# Side-chain substitutions in a nanobody designed against a bis(5'-nucleosyl)-tetraphosphatase

The starting design was a 121-residue nanobody set against a largely helical surface of the symmetrical bis(5'-nucleosyl)-tetraphosphatase from Spirochaetales. All structures and outcomes were computed, and none has experimental confirmation.

Target sequence, possibly a single domain: MFSKTSFTVLERDVRSLMSERRFLHSLGTAQTCVSLCERYHENVEVDDCYRCGLLHDIAREWPDAKLQEYAREHQLSLESEEKLIPMLLHGPVAADMLAYKGYDSALCTAVRYHTLGSPYMGRLGLILFIADFIEPGRTHLSGGQRESLLEKRSLEEVCCGLLSLQDSYFESKGKRPAFSSLSLRKFIEEGGRL

Starting nanobody: QVQLVESGGGLVQAGGSLRLSCAASGFTFSRAIMHWYRQAPGKEREWVAAITPIGGSTHYADSVKGRFTISRDNAKNTVYLQMNSLKPEDTAVYYCNVQGLDVAGKSYNYWGQGTQVTVSS

Structure prediction before any mutation:
């Protein structure tokens, strides 16, 4: 159960940082993180599930130049694709901002890797990665696709199904998956636990 | 089995007030984020307001902020939209909406049938 006072201020602050559409997505993602945590009986604080979903996109609507300037000025450690594609910086930038605000490392790591995924994103990161893709406001998925993903017995299996859907989408556009996404899939298929 | 039933619409003069209600069933109301949307003739449906679960953080579209108030009564499974200082531009069909995932993992996005609000000048 979410504290009224704690989440009231947080939601207002997040709303002020983004467009209406992005905020509704962030609310949907937060609620979906909680639902996934409950459905799969994850040993993660429910309040942290809500927080990471709500906070993950706070830099999402920054212009490319602003993201790049922040990453340079704060000397962020970036992966290969993140150095080339400015939009991918919104996770790393948001995570750095949250670290300055005193959020713990598990939450910051979840936000850091939410776009591409990573073997090192942790349980909260796994929840957020999936929730960001499947929240009910997303129009790129059919209802049948969401149901098929969520019939799987573990979040790891859901994640692999999600990555397969992403691969099919990228193939249809003549593009390749990111290295960190491929690494995540391989890690899970080899029995890794996040 | 999710049901959302809006009521309280009608004809009102500019500057007037109306209170909309949405009776909900078929889901865990106290855990749901509830929304109001509206659709004017020939326009796309637009978001109006949201209220989050227990404790009720409220959020509004800029066009209605300060004039509209969303509230909920978890004991009655009902969400409300108090609309004050109404303008002709507020004329629309108003819809109650809920989105989420159920315990079986099925996503849902349910809309009520809507209630007409007409604001005359």
């Amino acid at each position: 159960m979410f504290s009224k006072t704690s989440f009231t201020v947080l939601e207002r602050d997040v709303r002020s940082l983004m467009s209406e559409r992005r905020f509704l997505h962030s609310l949907g993602t937060a609620q979906t993180c909680v639902s996934l945590c409950e459905r799969y009986h994850e040993n993660v604080e429910v309040d942290d599930c809500y927080r990471c979903g709500l906070l993950h996109d706070i830099a999402r609507e920054w212009p490319d130049a602003k993201l790049q300037e922040y990453a340079r000025e704060h000397q962020l450690s970036l992966e290969s694709e993140e150095k080339l594609i400015p939009m991918l910086l919104h996770g790393p930038v948001a995570a750095d901002m949250l670290a300055y605000k005193g959020y713990d490392s598990a939450l910051c790591t979840a936000v850091r890797y939410h776009t591409l995924g990573s073997p090192y994103m942790g349980r909260l990161g796994l929840i957020l990665f999936i929730a960001d893709f499947i929240e009910p406001g997303r129009t790129h998925l059919s209802g049948g696709q969401r149901e098929s993903l969520l019939e799987k017995r573990s979040l790891e299996e859901v994640c692999c199904g999600l990555l397969s859907l992403q691969d099919s989408y990228f193939e249809s556009k003549g593009k390749r998956p990111a290295f960190s996404s491929l690494s995540l899939r391989k890690f899970i298929e080899e029995g890794g636990r996040l | 089995q999710v049901q959302l039933v809006e009521s309280g619409g009608g004809l009102v003069q500019a500057g007037g007030s109306l209170r909309l209600s949405c009776a909900a069933s078929g889901f865990t109301f106290s855990r749901a984020i509830m929304h109001w949307y509206r659709q004017a003739p020939g326009k796309e449906r637009e978001w109006v307001a949201a209220i989050t679960p227990i404790g009720g953080s409220t959020h509004y579209a800029d066009s209605v902020k300060g004039r509209f108030t969303i509230s909920r009564d978890n004991a009655k499974n009902t969400v409300y939209l108090q609309m004050n200082s109404l303008k002709p531009e507020d004329t629309a069909v108003y819809y109650c909406n809920v989105q989420g995932l159920d315990v079986a993992g099925k996503s849902y996005n349910y809309w009520g049938q809507g209630t007409q609000v007409t604001v005359s000048s």

Numbering is sequential along each chain, without an antibody scheme. In CDR1, R31 formed a salt bridge with target E38, and I33 lay against target L27 and Q31. In CDR2, T52, S57 and H59 hydrogen-bonded to target E11, while framework W47 covered target E20 and L24. CDR3 reached target S35, R39, P136, E147 and L150. Each round modified the best design so far, termed the template, and was compared with it.

## Round 1. S57->L

Binder S57, in CDR2, hydrogen-bonded to target T8 and E11. For the S57->L variant, the predicted strength of binding shrank. Leucine touched target K4, F7, T8 and E11, but serine's hydrogen bonds disappeared, as did the one from binder T52 to E11. Nonpolar contact apparently could not replace them, and the template was kept.

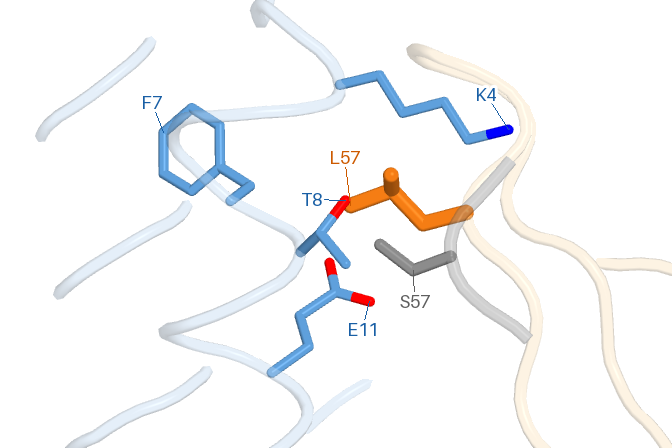
S57->L beside target K4, F7, T8 and E11, with the old side chain gray, the new one orange and target residues blue. Each close-up shows one of several predicted models, with close polar atoms joined by dashes; a bond that most other predictions lack is treated as absent in the text.

## Round 2. T58->P and A104->Q

Binder T58, in CDR2, had no consistent contact with the target, while the backbone of A104, in CDR3, hydrogen-bonded to target R39. When T58->P and A104->Q were applied, binding was predicted to strengthen, and this variant became the template. P58 stayed off the target and Q104 kept the backbone bond. The contacts therefore did not explain the gain, and neither substitution could be credited alone.

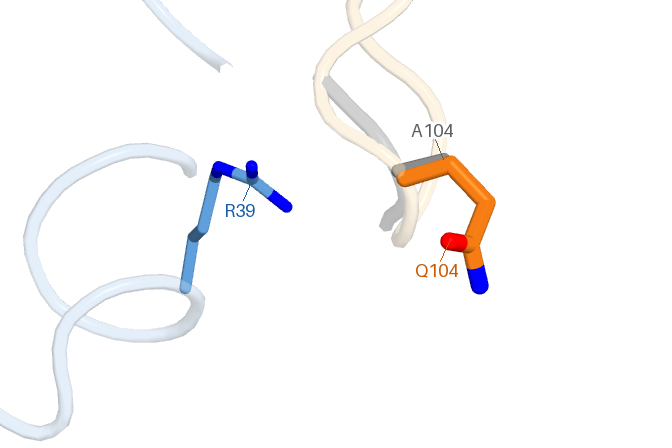
A104->Q beside target R39.

## Round 3. T52->A and S107->V

Binder T52, in CDR2, hydrogen-bonded to target E11, and S107, in CDR3, to target R146. Applied to the template, T52->A and S107->V strongly disfavored predicted binding and were discarded. A52 only grazed target E11 and Y50, V107 rested against target P136 and R146, and binder L101 gained contact with target L36. Removing hydroxyl groups from charged partners was the likely cost, although the share of each substitution was unknown.

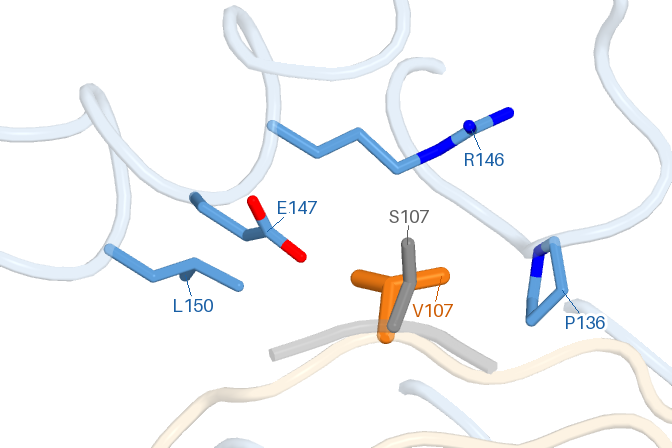
S107->V among target P136, R146, E147 and L150.

## Round 4. L101->Q

Binder L101, in CDR3, lay against target S35 and L150. L101->Q weakened modelled binding, so leucine stayed. Glutamine kept the contact with L150 but lost S35, suggesting that a polar amide fitted this partly hydrophobic site less well than a branched hydrocarbon.

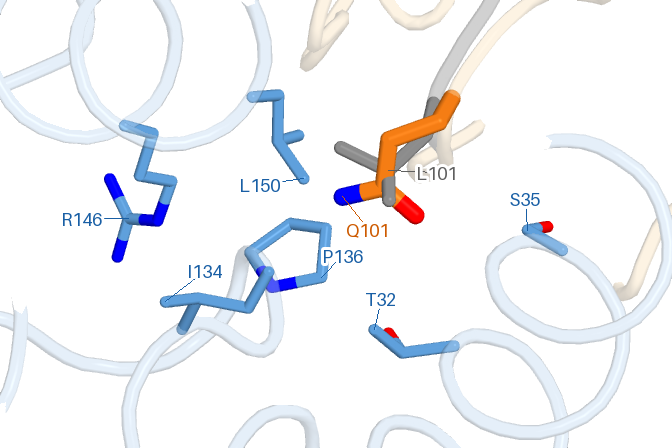
L101->Q among target T32, S35, I134, P136, R146 and L150.

## Round 5. I33->D

Binder I33, in CDR1, rested on target L27 and Q31. Carrying I33->D, the computed complex appeared far less stable than the template, which was retained. The variant could not be placed reliably, so its contacts were unknown. A carboxylate would plausibly pay heavily for shedding water beside the target's leucine.

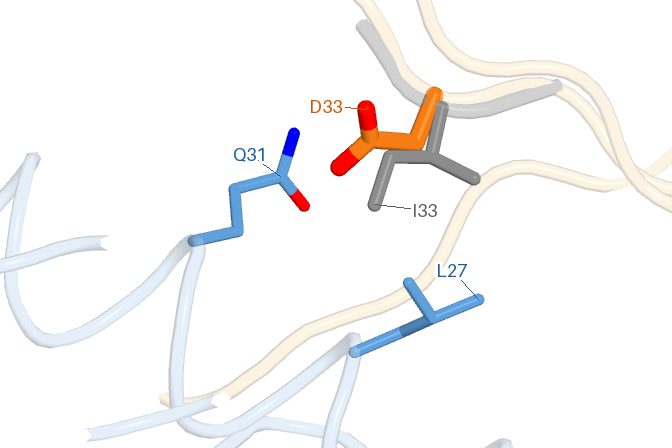
I33->D near target L27 and Q31, with the variant laid onto the earlier design's pose.

## Round 6. I33->Y

The same isoleucine, against target L27 and Q31, was next exchanged for an aromatic residue. Under I33->Y, interaction with the target was predicted to be disfavored, and isoleucine stayed. Tyrosine kept both partners and reached target Y50, and the backbone of binder Q99 gained a hydrogen bond to target Q31. However, binder T52 lost its packing against target E11. The ring may have been too bulky, which, taken with the aspartate result, pointed to a compact nonpolar site.

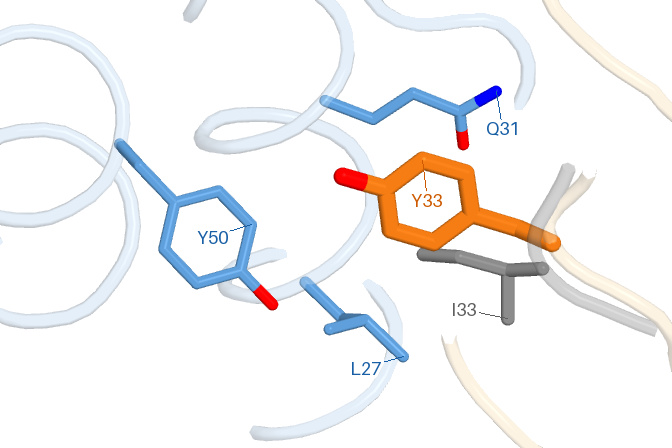
I33->Y beside target L27, Q31 and Y50.

## Round 7. S57->K

Binder S57 offered its hydroxyl to target T8 and E11. For the S57->K variant, the predicted strength of binding fell sharply, and the template stood. Lysine lay along target T8 and R12 and formed no salt bridge with E11. It was probably too long to take over serine's hydrogen bonds, and its charge may have been unwelcome near the arginine.

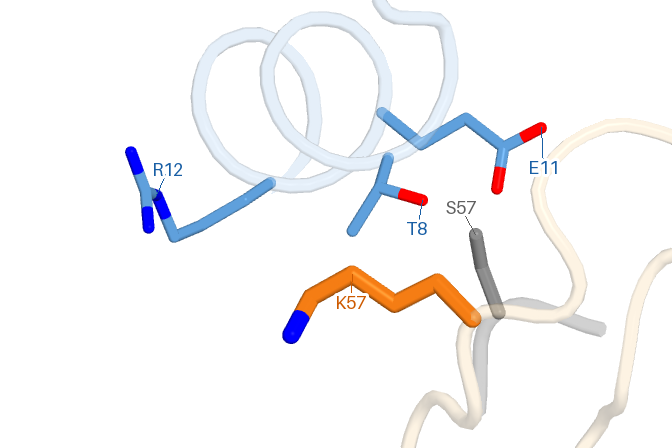
S57->K near target T8, E11 and R12.

## Round 8. H59->W

Binder H59, in CDR2, hydrogen-bonded to target E11 and sat against target F23. When H59->W was applied, binding was expected to weaken greatly, so histidine was kept. No dependable arrangement of the complex emerged. The larger indole may have been unable to fit beside F23 while still donating a hydrogen bond to E11.

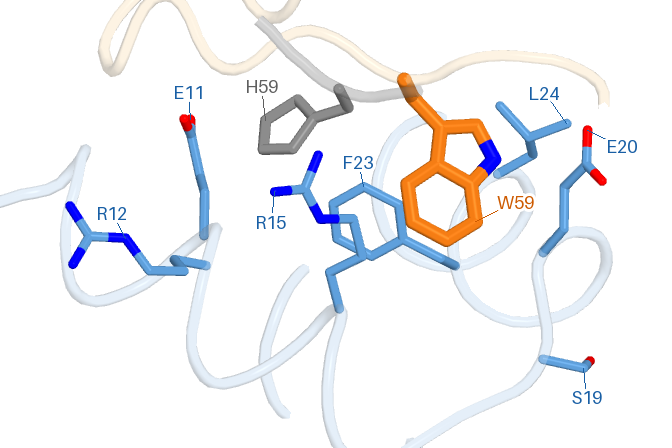
H59->W with surrounding target residues, including E11, R15, E20, F23 and L24.

## Round 9. D102->S

Binder D102, in CDR3, made no lasting contact with the target. Applied to the template, D102->S favored predicted binding and was carried forward. Serine had no regular partner either, so direct contacts did not account for the gain. Removing a negative charge or altering the loop's preferred shape might have contributed.

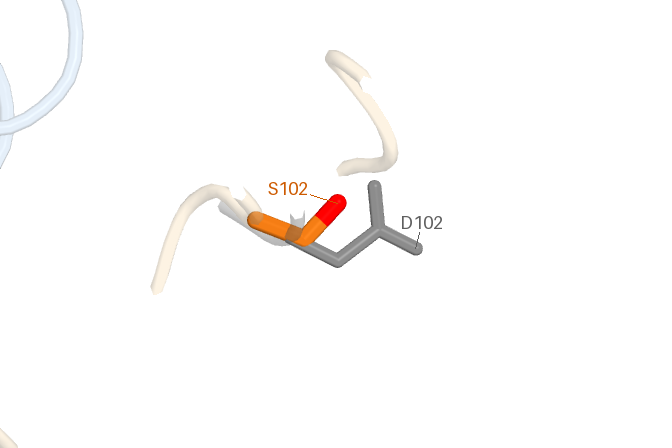
D102->S, with no target residue close enough to be drawn.

## Round 10. L101->K and Y108->R

In CDR3, binder L101 lay against target S35 and L150, its backbone now hydrogen-bonded to S35, while Y108 only brushed target P136. Together, L101->K and Y108->R severely weakened modelled binding and were dropped. The variant's position on the target was uncertain. Placing a charge in the leucine's site was a plausible cause, but a contribution from R108 could not be excluded.

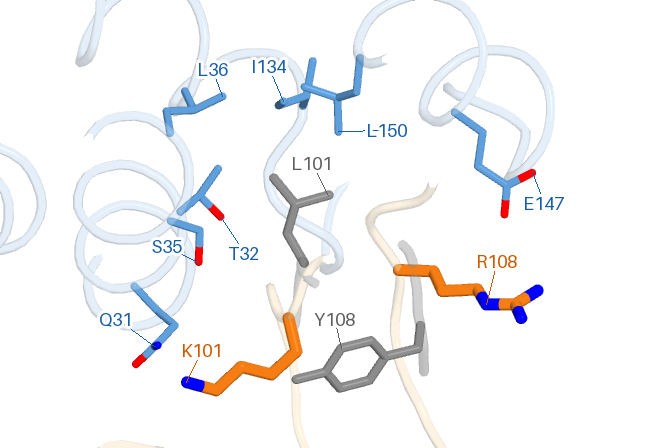
L101->K and Y108->R, with nearby target residues including T32, S35, L36, E147 and L150.

## Round 11. L101->Q

Binder L101, still against target S35 and L150, was replaced by glutamine again, now alongside S102. Carrying L101->Q, the computed complex appeared less stable than the template, which remained in place. Q101 kept the backbone bond to S35, hydrogen-bonded to target T32 and the backbone of target I134, and touched target P136, but it left L150. The new polar bonds apparently did not repay the loss of hydrophobic packing.

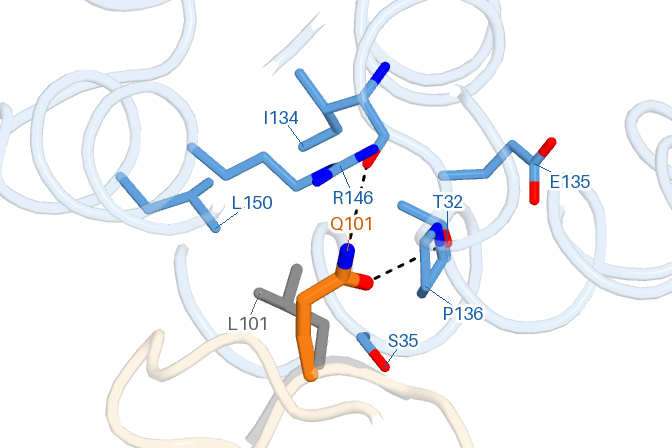
L101->Q among target T32, S35, I134, P136 and L150.

## Round 12. I54->A

Binder I54, in CDR2, had no persistent partner on the target. Under I54->A, predicted interaction was essentially unaffected, and the template kept isoleucine. Alanine likewise stayed clear of the target, consistent with this side chain contributing little at that stage.

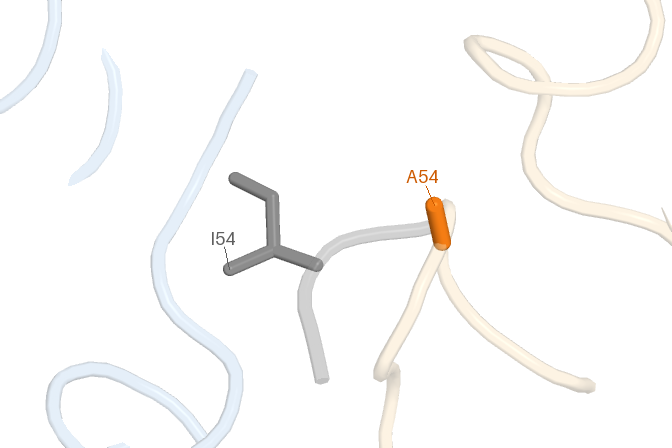
I54->A, with the old binder laid onto the new pose and no target residue close enough to be drawn.

## Round 13. S57->L

In the current template, binder S57 sat against target T8 and hydrogen-bonded to both T8 and E11. For the S57->L variant, the predicted strength of binding again declined, and serine stayed. Leucine touched both residues but could hydrogen-bond to neither, supporting the inference that the hydroxyl mattered more than bulk.

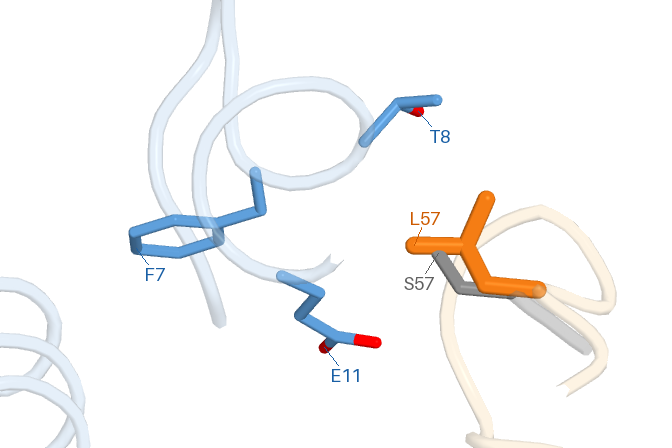
S57->L beside target F7, T8 and E11.

## Round 14. Q99->I

Binder Q99, in CDR3, rested on P136 in a target loop. When Q99->I was applied, binding was predicted to strengthen, and the variant became the template. Isoleucine kept that contact, while binder V103 gained contact with target E38 and binder S107 with P136. A branched nonpolar side chain probably suited the proline ring better than an amide and may have helped seat the rest of CDR3.

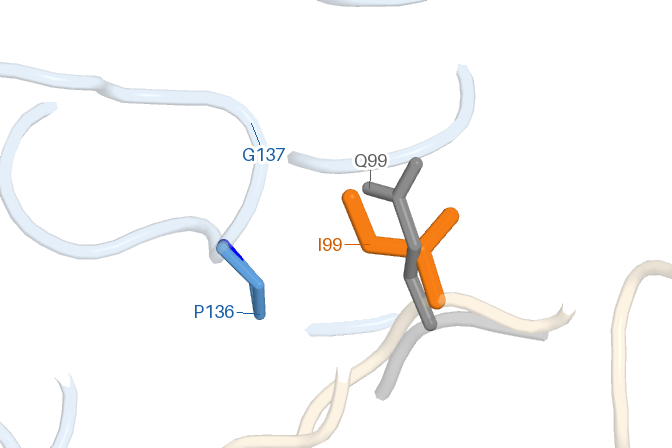
Q99->I beside target P136 and G137.

## Round 15. S102->G

Binder S102 by now made glancing contact with target S35. Applied to the template, S102->G disfavored predicted binding and was not adopted. Glycine lost that contact, and neighboring V103 came away from target E38. Added flexibility may have loosened CDR3. Since serine had also outperformed aspartate, the position seemed to prefer a small, uncharged side chain to either a charged one or none.

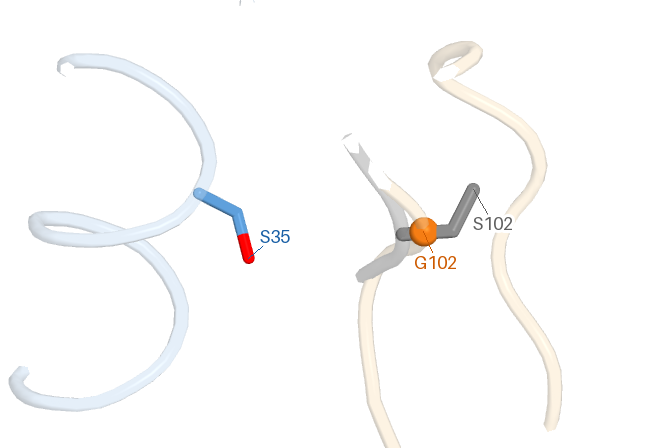
S102->G near target S35.

## Round 16. S57->K

Binder S57 still hydrogen-bonded to target T8 and E11 when lysine was tried in the newer template. S57->K weakened modelled binding, though less severely than in round 7, and serine was retained. Lysine touched only T8. As in every replacement at this position, the hydrogen bonds were lost, which was the simplest common explanation.

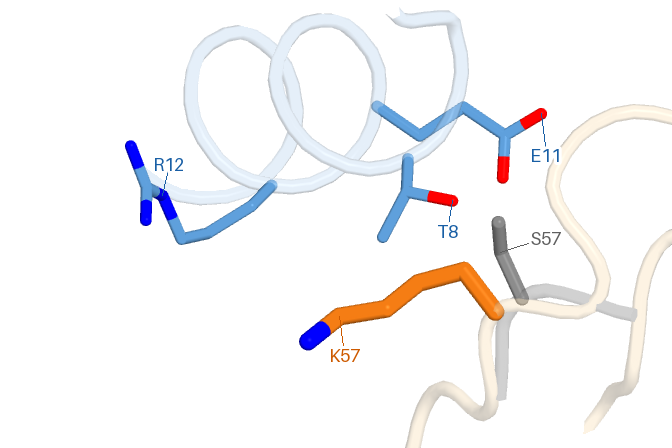
S57->K near target T8, E11 and R12.

## Round 17. T52->Y and G55->L

In CDR2, binder T52 sat against target E11 and hydrogen-bonded to it, while G55 skimmed target T8. Carrying T52->Y and G55->L, the computed complex appeared far less stable, so the template was unchanged. The variant did not settle into a trustworthy position. Tyrosine may have disrupted the bonding around E11, or leucine may have strained a turn suited to glycine, but the effects could not be separated.

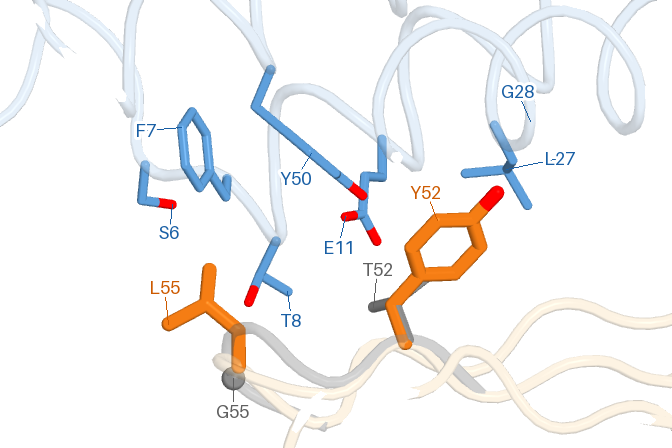
T52->Y and G55->L near target F7, T8, E11, L27 and Y50, with the variant laid onto the earlier design's pose.

## Round 18. L101->N

Binder L101 now nestled among target T32, S35, L36 and L150, with its backbone hydrogen-bonded to target Q31 and S35. Under L101->N, interaction was predicted to be strongly disfavored, and leucine stayed. Asparagine retained only the contact and backbone bond with S35. Binder V103, K106 and S107 also lost their contacts with target E38, E147 and P136, respectively. The leucine thus seemed to anchor much of CDR3, a role that none of its polar replacements matched.

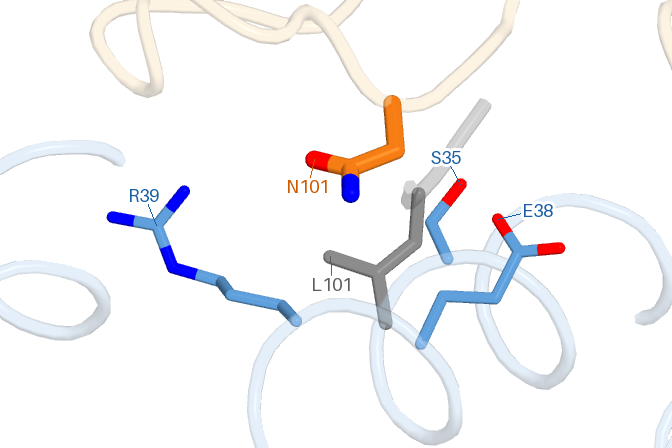
L101->N near target S35, E38 and R39, with the old binder laid onto the new pose.

## What the target favored

The best design arose in round 14 and carried T58->P, Q99->I, D102->S and A104->Q. Its interface was modelled with confidence, and its predicted binding was far better than that of the starting design.

Final nanobody: QVQLVESGGGLVQAGGSLRLSCAASGFTFSRAIMHWYRQAPGKEREWVAAITPIGGSPHYADSVKGRFTISRDNAKNTVYLQMNSLKPEDTAVYYCNVIGLSVQGKSYNYWGQGTQVTVSS

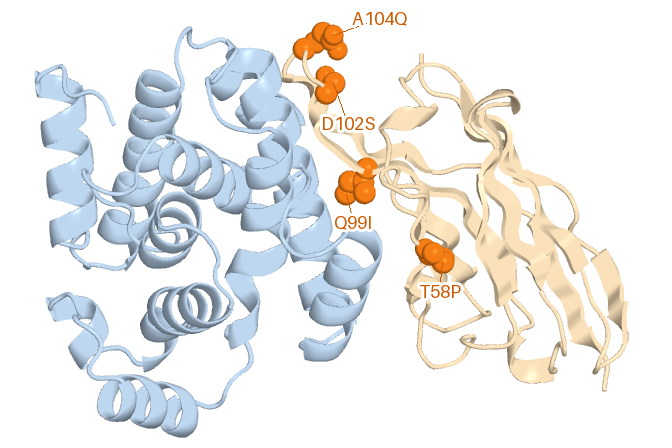
The whole final complex, with the target pale blue, the binder pale orange and side chains that differ from the start shown as orange spheres.

Around target T8 and E11, the predictions favored compact hydrogen-bonding side chains: serine at binder position 57, histidine at 59 and probably threonine at 52, which was only changed in pairs. Elsewhere they favored branched aliphatic residues, with I33 against target L27 and Q31, I99 against target P136, and L101 between target S35, L36 and L150. Serine was preferred at binder position 102, while P58 and Q104 were supported only in combination.

The final model also showed backbone hydrogen bonds from binder V103 and Q104 to target R39, and salt bridges from binder R31 and D62 to target E38 and R15, respectively. Binder W47 covered target E20 and L24, and binder I54 now reached target F7 and Y50. The contributions of these contacts were not isolated.

The predictions argued against charge or aromatic bulk at binder position 33, larger side chains at 57 and 59, polar residues at 101, and aspartate or glycine at 102. Overall, they favored keeping the short hydrogen bonds around target E11 intact while holding CDR1 and CDR3 against the target with moderately sized hydrophobic side chains.